Researcher: The target is the malonate decarboxylase acyl carrier protein of Pseudomonas fluorescens. Its site spans a strand near the N terminus and a neighbouring helix, and the binder is a nanobody, numbered sequentially along its chain.

The target sequence is: METLSFEFPAGQPGRGRALVGCVGSGDLEVLLEPGQPGKLSIQVQTSVNGSASRWQHLFERLFDGQTPPALLIDIHDFGATPGVVRLRLEQGFEEIGHD

The starting nanobody is: EVQLVESGGGLVQPGRSLTLSCAASGFTIDAYNVGWYRQAPGKQRELVALIGKRIIAYADSVKGRFTISRDNAKNSIYLQMNSLRPEDTALYYCAKEVDSTGYGYGPAEFYWGQGTQVTVSS

Predicted complex (target, then binder):
């Protein structure tokens, strides 16, 4: 079990709070909360050791060309594939990013 | 040819600070994930900090105490280590990820420097 912290440039704080995903093999839980202006902070607890670079690439691609809202994101990963991770994060962003 | 040359290690007392440097050649450091890993005796090599295009990663154990930075003009990365503890004692390696694309799932491959020893002891 490894705990990783990521920081990414961001805009204004997001609104609201979301909890998406589920506890189960091949899935993940994602909690999103408003963060400090200018910074997106992501904490990942994962059973896959040595995965920091792969998480980093996933996040870089997810936000490519964008300035995301400032959030605190807590991820508890149960071996999710990159596609599932992207789906859950997009779901969480959609829940908090509605007008 | 990829080369990574670490410097700045040494013996320091707990609570003190130390700055590590890594001079890189053979690639542009802003195109790849680059950073620092460490290995204590009898333990596996572990992440300390990794810097990509816009994202920075830290091991939870060093978050808030260590800061990675990059100077593209000097093609160098640095690790500022504050509030050092005995458990930070390790051989610190500069690392450059082999692949800039990051495809797949699982451990990435890295080029490694020779390492610089950091010893935190009273």
């Amino acid at each position: 079990m490894e705990t990783l912290s990521f920081e990414f440039p961001a805009g204004q704080p997001g609104r609201g709070r979301a909890l998406v995903g589920c506890v189960g093999s091949g899935d993940l839980e994602v909690l999103l909360e408003p963060g400090q202006p200018g910074k997106l902070s992501i904490q990942v607890q994962t059973s896959v050791n040595g995965s920091a670079s792969r998480w980093q690439h996933l996040f870089e691609r997810l936000f490519d060309g964008q300035t995301p809202p400032a959030l605190l994101i807590d991820i508890h990963d149960f071996g999710a594939t990159p596609g599932v991770v992207r789906l859950r994060l997009e779901q969480g962003f959609e829940e908090i990013g509605h007008d | 040819e990829v080369q990574l040359v670490e410097s700045g290690g040494g013996l320091v007392q707990p609570g003190r600070s130390l700055t590590l440097s890594c001079a890189a050649s053979g690639f542009t450091i802003d195109a790849y994930n680059v950073g620092w890993y460490r290995q204590a005796p009898g333990k596996q090599r572990e992440l300390v900090a990794l810097i990509g295009k816009r994202i920075i990663a830290y091991a939870d154990s060093v978050k808030g105490r260590f800061t990675i930075s990059r100077d593209n003009a000097k093609n160098s990365i640095y690790l500022q280590m504050n509030s050092l503890r005995p458990e930070d004692t390790a051989l610190y390696y500069c690392a450059k990820e082999v692949d800039s694309t990051g495809y797949g799932y699982g451990p990435a491959e890295f080029y490694w420097g020779q390492g610089t020893q950091v010893t935190v002891s009273s």

How do they meet?

Modeller: All structures and binding effects here come from computation, not measurement. Binder I56 and Y58 in CDR2, with framework D60, pair backbone to backbone with target E7, S5 and T3. Binder I55 sits between that strand and the helix, while N33 in CDR1 and E97 in CDR3 hydrogen-bond to the helix.

Researcher: What does I55->V/T101->D do?

Modeller: It is predicted to stabilize the complex and becomes the best design so far. Valine keeps isoleucine's contacts with target F6, F8, Q56, F59 and E60, using less bulk. In CDR3, D101 gives up threonine's backbone hydrogen bond to target R61 and only grazes H57. This variant alone cannot apportion the credit.

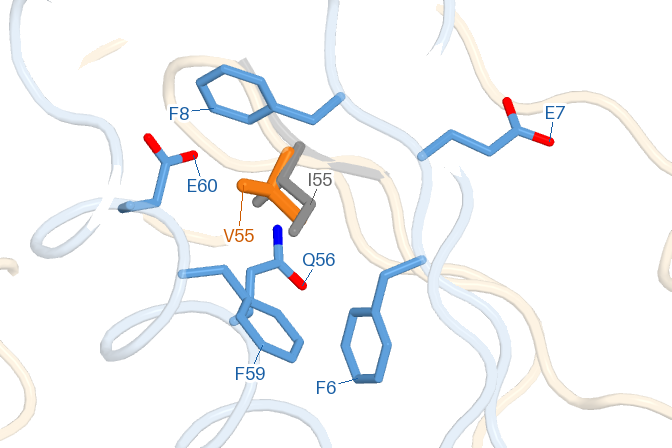
Binder I55->V, with the old side chain gray and the new one orange, among target F6, F8, Q56, F59 and E60 in blue. Throughout, dashed lines are the polar contacts of just the one model drawn; the text goes by what most predictions agree on, which may be fewer bonds.

Researcher: With those carried forward, what about N33->S?

Modeller: Predicted binding is weaker. Asparagine rests against target Q56 and hydrogen-bonds to it and H57, whereas serine retains only the Q56 bond, perhaps because it is too short. Binder Y103 also loses its packing against target R61.

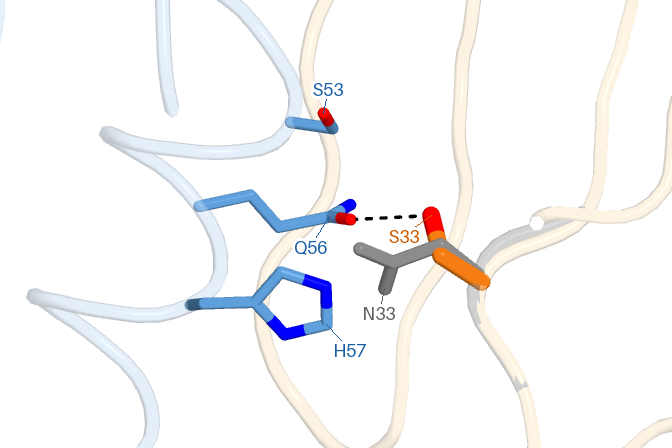
Binder N33->S beside target S53, Q56 and H57.

Researcher: And D30->S, also in CDR1?

Modeller: The predicted effect is neutral, so D30 stays. Neither residue has a lasting contact with the target, which probably explains the indifference. A salt bridge appears between binder K63 and target E7 without evident benefit.

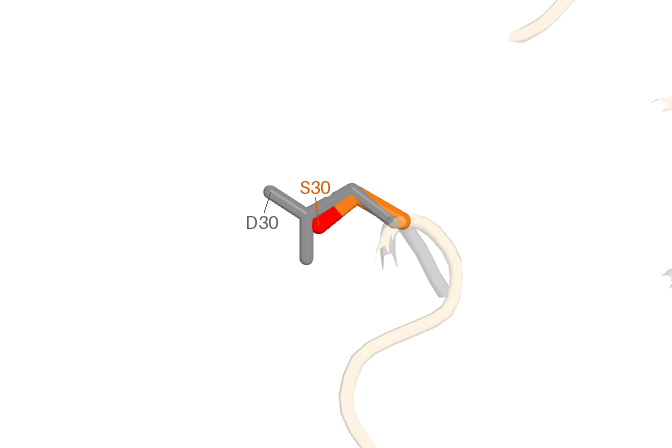
Binder D30->S, with no target residue near enough to draw.

Researcher: How does V55->Q fare?

Modeller: It brings a large predicted loss. Glutamine still touches target F8 and Q56 but gives up valine's packing with F6, F59 and E60. A polar amide probably suits this largely aromatic pocket poorly. Binder N33 also lets go of target Q56.

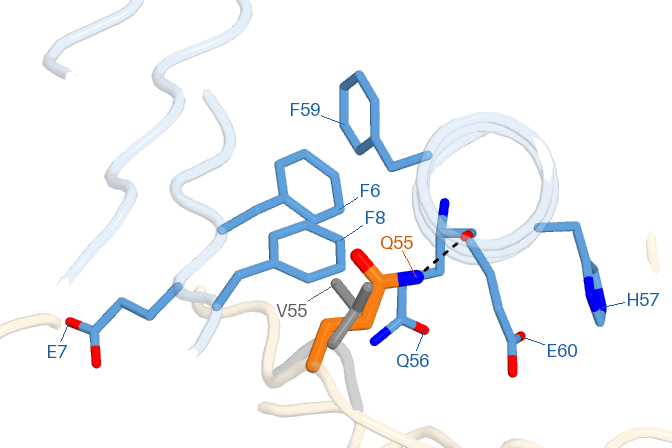
Binder V55->Q among target F6, F8, Q56, F59 and E60.

Researcher: What happens with R54->I/F110->L in the binder?

Modeller: The pair is far inferior by the score. Binder R54 hydrogen-bonds to the backbone of target F63 and Q66. Isoleucine lies against target F8 and E60, but its side chain cannot donate those bonds. In CDR3, L110 loses phenylalanine's faint contact with target S53. The arginine seems the costlier removal, though neither is isolated.

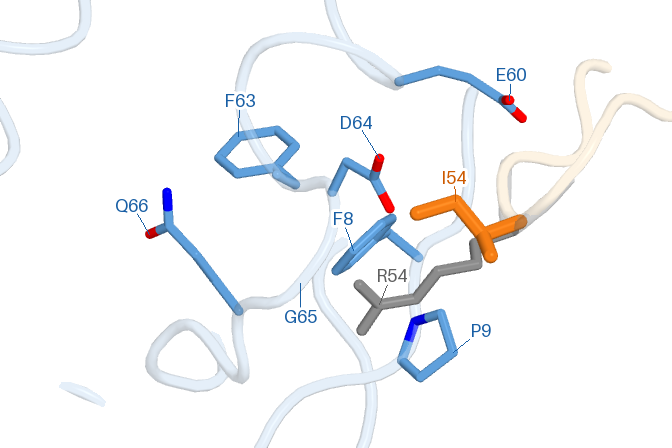
Binder R54->I near target F8, E60, F63 and Q66.

Researcher: What about N33->H/Y103->G?

Modeller: The predicted effect is negative. Histidine lies along the helix and hydrogen-bonds to target S53 and E60 instead of Q56 and H57, while glycine removes the CDR3 ring that rests on target R61. Binder V55 also loses contact with target F59. Either mutation could be responsible.

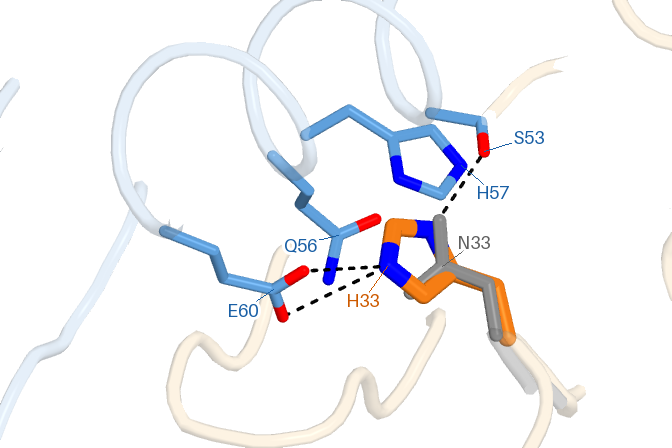
Binder N33->H beside target S53, Q56, H57 and E60.

Researcher: And I51->L/G102->K?

Modeller: Together they are predicted to destabilize the complex. Binder position 51 only brushes target Q56 either way. Glycine 102 skims target H57 and R61, and lysine only R61, where like charges may repel. Binder N33 and Y103 also lose their respective contacts with target Q56 and R61, so the cost may be indirect.

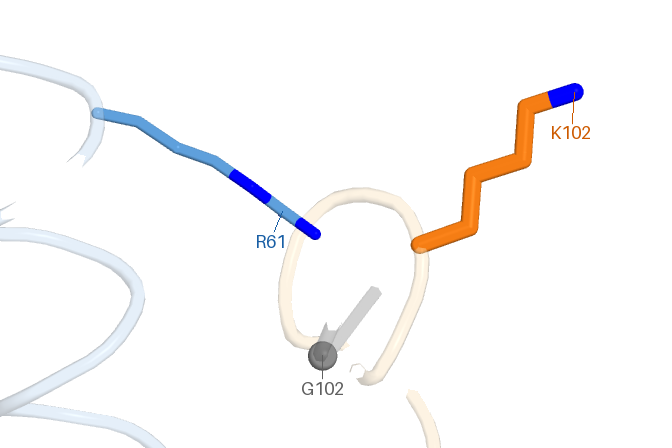
Binder G102->K near target R61, with the old binder overlaid on the new pose.

Researcher: What does I56->P do in CDR2?

Modeller: Predicted binding is much weaker. Isoleucine pairs its backbone with target E7, whereas proline makes only glancing contacts. Proline has no backbone NH and restricts the chain's shape, so it probably disrupts strand pairing. Nearby, binder R54 loses its hold on target F8 and Q66.

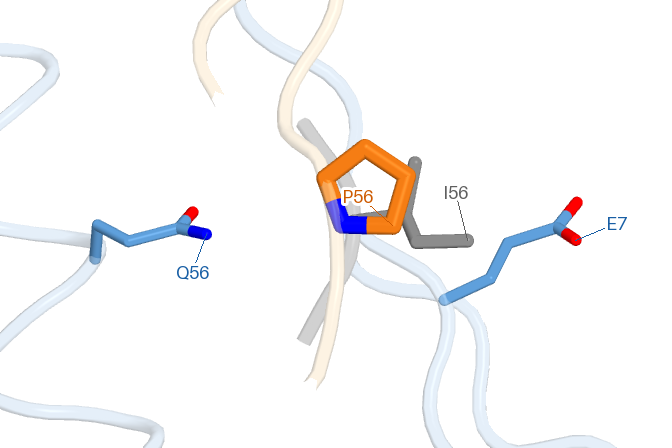
Binder I56->P beside target E7 and Q56.

Researcher: How about N33->S/I56->L?

Modeller: That is a slight predicted loss. Serine again keeps only the bond to target Q56, while leucine preserves the pairing with E7. Binder E97 and D101 gain salt bridges to target R54 and R61, respectively. The loss is milder than with N33->S alone, hinting that leucine compensates somewhat.

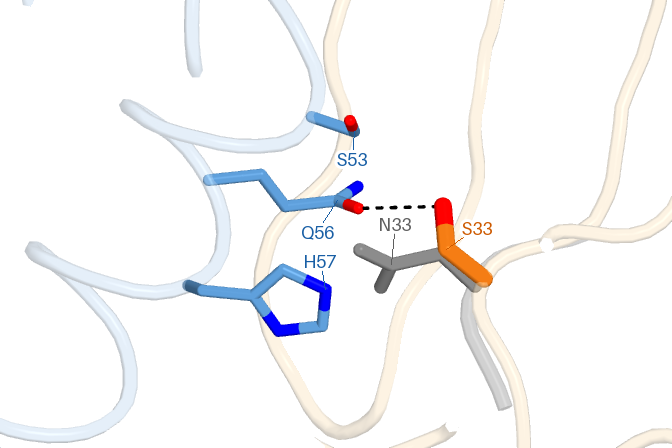
Binder N33->S, from the paired variant, near target S53, Q56 and H57.

Researcher: What comes of I56->V/Y58->R?

Modeller: It is slightly inferior by the score. Both positions keep their backbone bonds to the target strand, and arginine adds a salt bridge with target E7. However, binder N33 loses its bond to target Q56, and binder Y103 leaves target R61, which may offset the new charge pair.

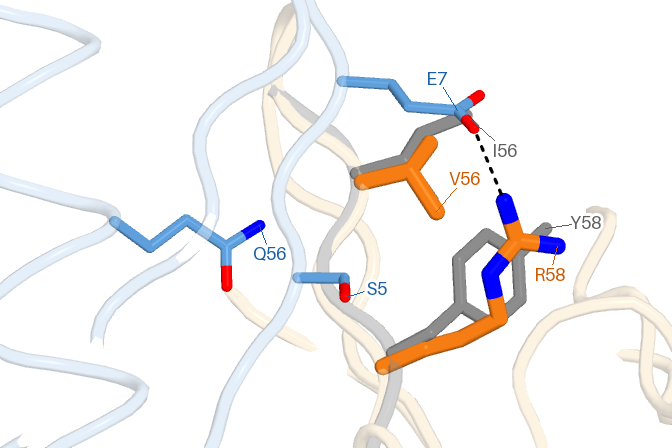
Binder I56->V/Y58->R beside target S5, E7 and Q56.

Researcher: What if V55->I restores the starting residue there?

Modeller: Predicted binding is weaker. Since D101 remains, this isolates position 55 and favors valine. Both side chains touch the same target residues, but with isoleucine, binder N33 loses its contacts with target Q56. The extra carbon may crowd the pocket and shift its neighbours.

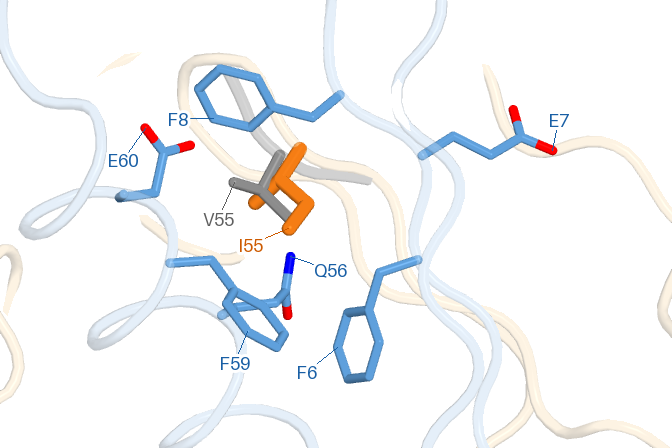
Binder V55->I among target F6, F8, Q56, F59 and E60.

Researcher: And N33->Y/D101->L?

Modeller: The predicted effect is strongly negative. Tyrosine covers target S53, Q56 and H57, keeping the hydrogen bond to H57 but not Q56, and L101 gains a backbone bond to target R61. Binder R54, V55 and E97 lose packing with target F8, F59 and H57, respectively. A ring at 33 may displace the binder, as the histidine variant also suggests, but both come with another mutation.

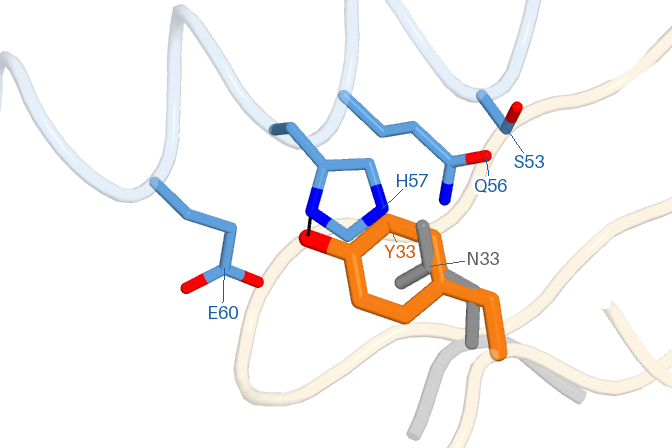
Binder N33->Y beside target S53, Q56, H57 and E60.

Researcher: How does G52->N do in CDR2?

Modeller: It gives a slight predicted gain and becomes the best design so far. Glycine scarcely reaches target Q56 and E60, whereas asparagine settles against E60, probably filling spare room. Binder A57 gains contact with target Q56, although binder N33 and L50 give up some helix contacts.

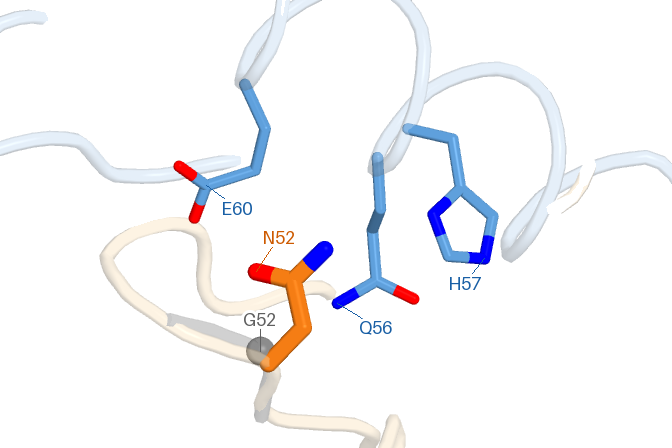
Binder G52->N near target Q56, H57 and E60.

Researcher: With N52 in place, what about E97->N?

Modeller: It is predicted to destabilize the complex greatly. Glutamate hydrogen-bonds to target S53 and H57, and a shorter, neutral asparagine may fail to bridge them. The variant has no reliably modelled position on the target, so its contacts cannot confirm that explanation.

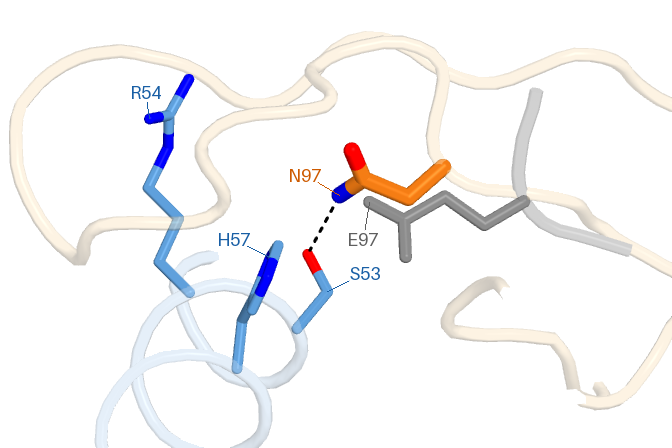
Binder E97->N with target S53, R54 and H57.

Researcher: And G102->T?

Modeller: Predicted binding is essentially unchanged, so glycine stays. Threonine leans on target R54, which glycine only grazes, but backbone bonds from binder D101 to target R61 and from binder G104 to target R54 disappear. These changes may cancel.

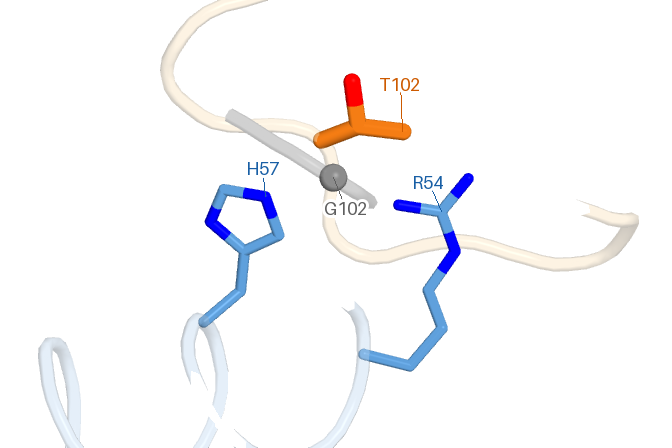
Binder G102->T near target R54 and H57.

Researcher: What does N52->Y/I56->L do?

Modeller: It is superior by the score and becomes the best design so far. Tyrosine spreads across target Q56, H57 and E60, where asparagine covers only E60, and leucine maintains the pairing with target E7. Broader packing plausibly outweighs the backbone bonds lost to target E60 and R61, though leucine may contribute too.

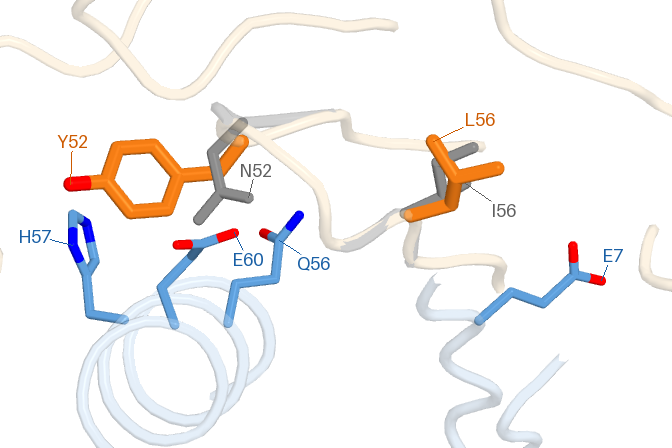
Binder N52->Y/I56->L beside target E7, Q56, H57 and E60.

Researcher: On that background, how does K53->R/Y105->L fare?

Modeller: It is about level by the score and is not kept. Arginine lies against target E60 as lysine does. In CDR3, leucine keeps tyrosine's contact with target P82 and adds target R54, W55 and L58. The contacts do not explain why this extra packing brings no gain.

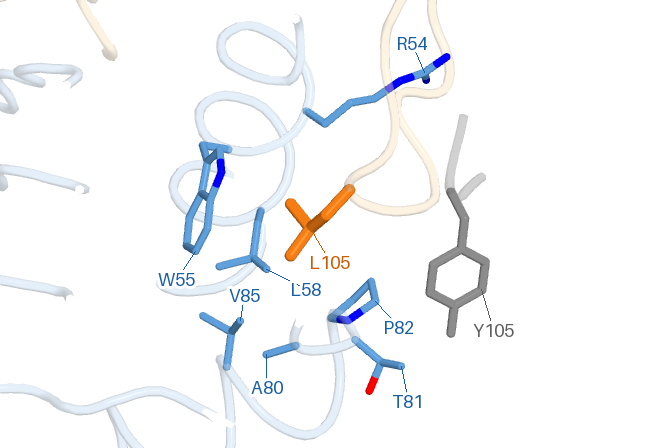
Binder Y105->L near target R54, W55, L58 and P82, with the old binder overlaid on the new pose.

Researcher: Which design is best overall?

Modeller: The one carrying G52->Y/I55->V/I56->L/T101->D. Its predicted binding is much stronger than the starting design's, and its interface is modelled with confidence.

Its sequence is: EVQLVESGGGLVQPGRSLTLSCAASGFTIDAYNVGWYRQAPGKQRELVALIYKRVLAYADSVKGRFTISRDNAKNSIYLQMNSLRPEDTALYYCAKEVDSDGYGYGPAEFYWGQGTQVTVSS

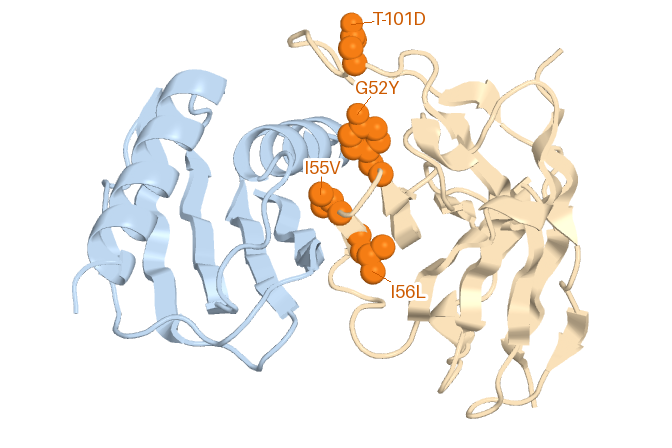
The whole final complex, with the target pale blue, the binder pale orange and side chains that differ from the start as orange spheres.

Researcher: What does this target want from a binder?

Modeller: The predictions favor backbone pairing between binder positions 56, 58 and 60 and the target strand, with leucine a suitable choice at 56. They favor compact, nonpolar valine at 55 among the target's phenylalanines, and apparently arginine at binder 54 to reach the backbone of target F63 and Q66. Against the helix, they favor asparagine at 33 and glutamate at 97 for hydrogen bonding, and a side chain that packs at 52, where the best design has tyrosine.

They argue against proline at binder 56, glutamine or the bulkier isoleucine at 55, and asparagine at 97. Every variant replacing N33 also shows a predicted loss. Extra salt bridges or CDR3 packing do not ensure a predicted gain, so each new contact needs weighing against those it displaces.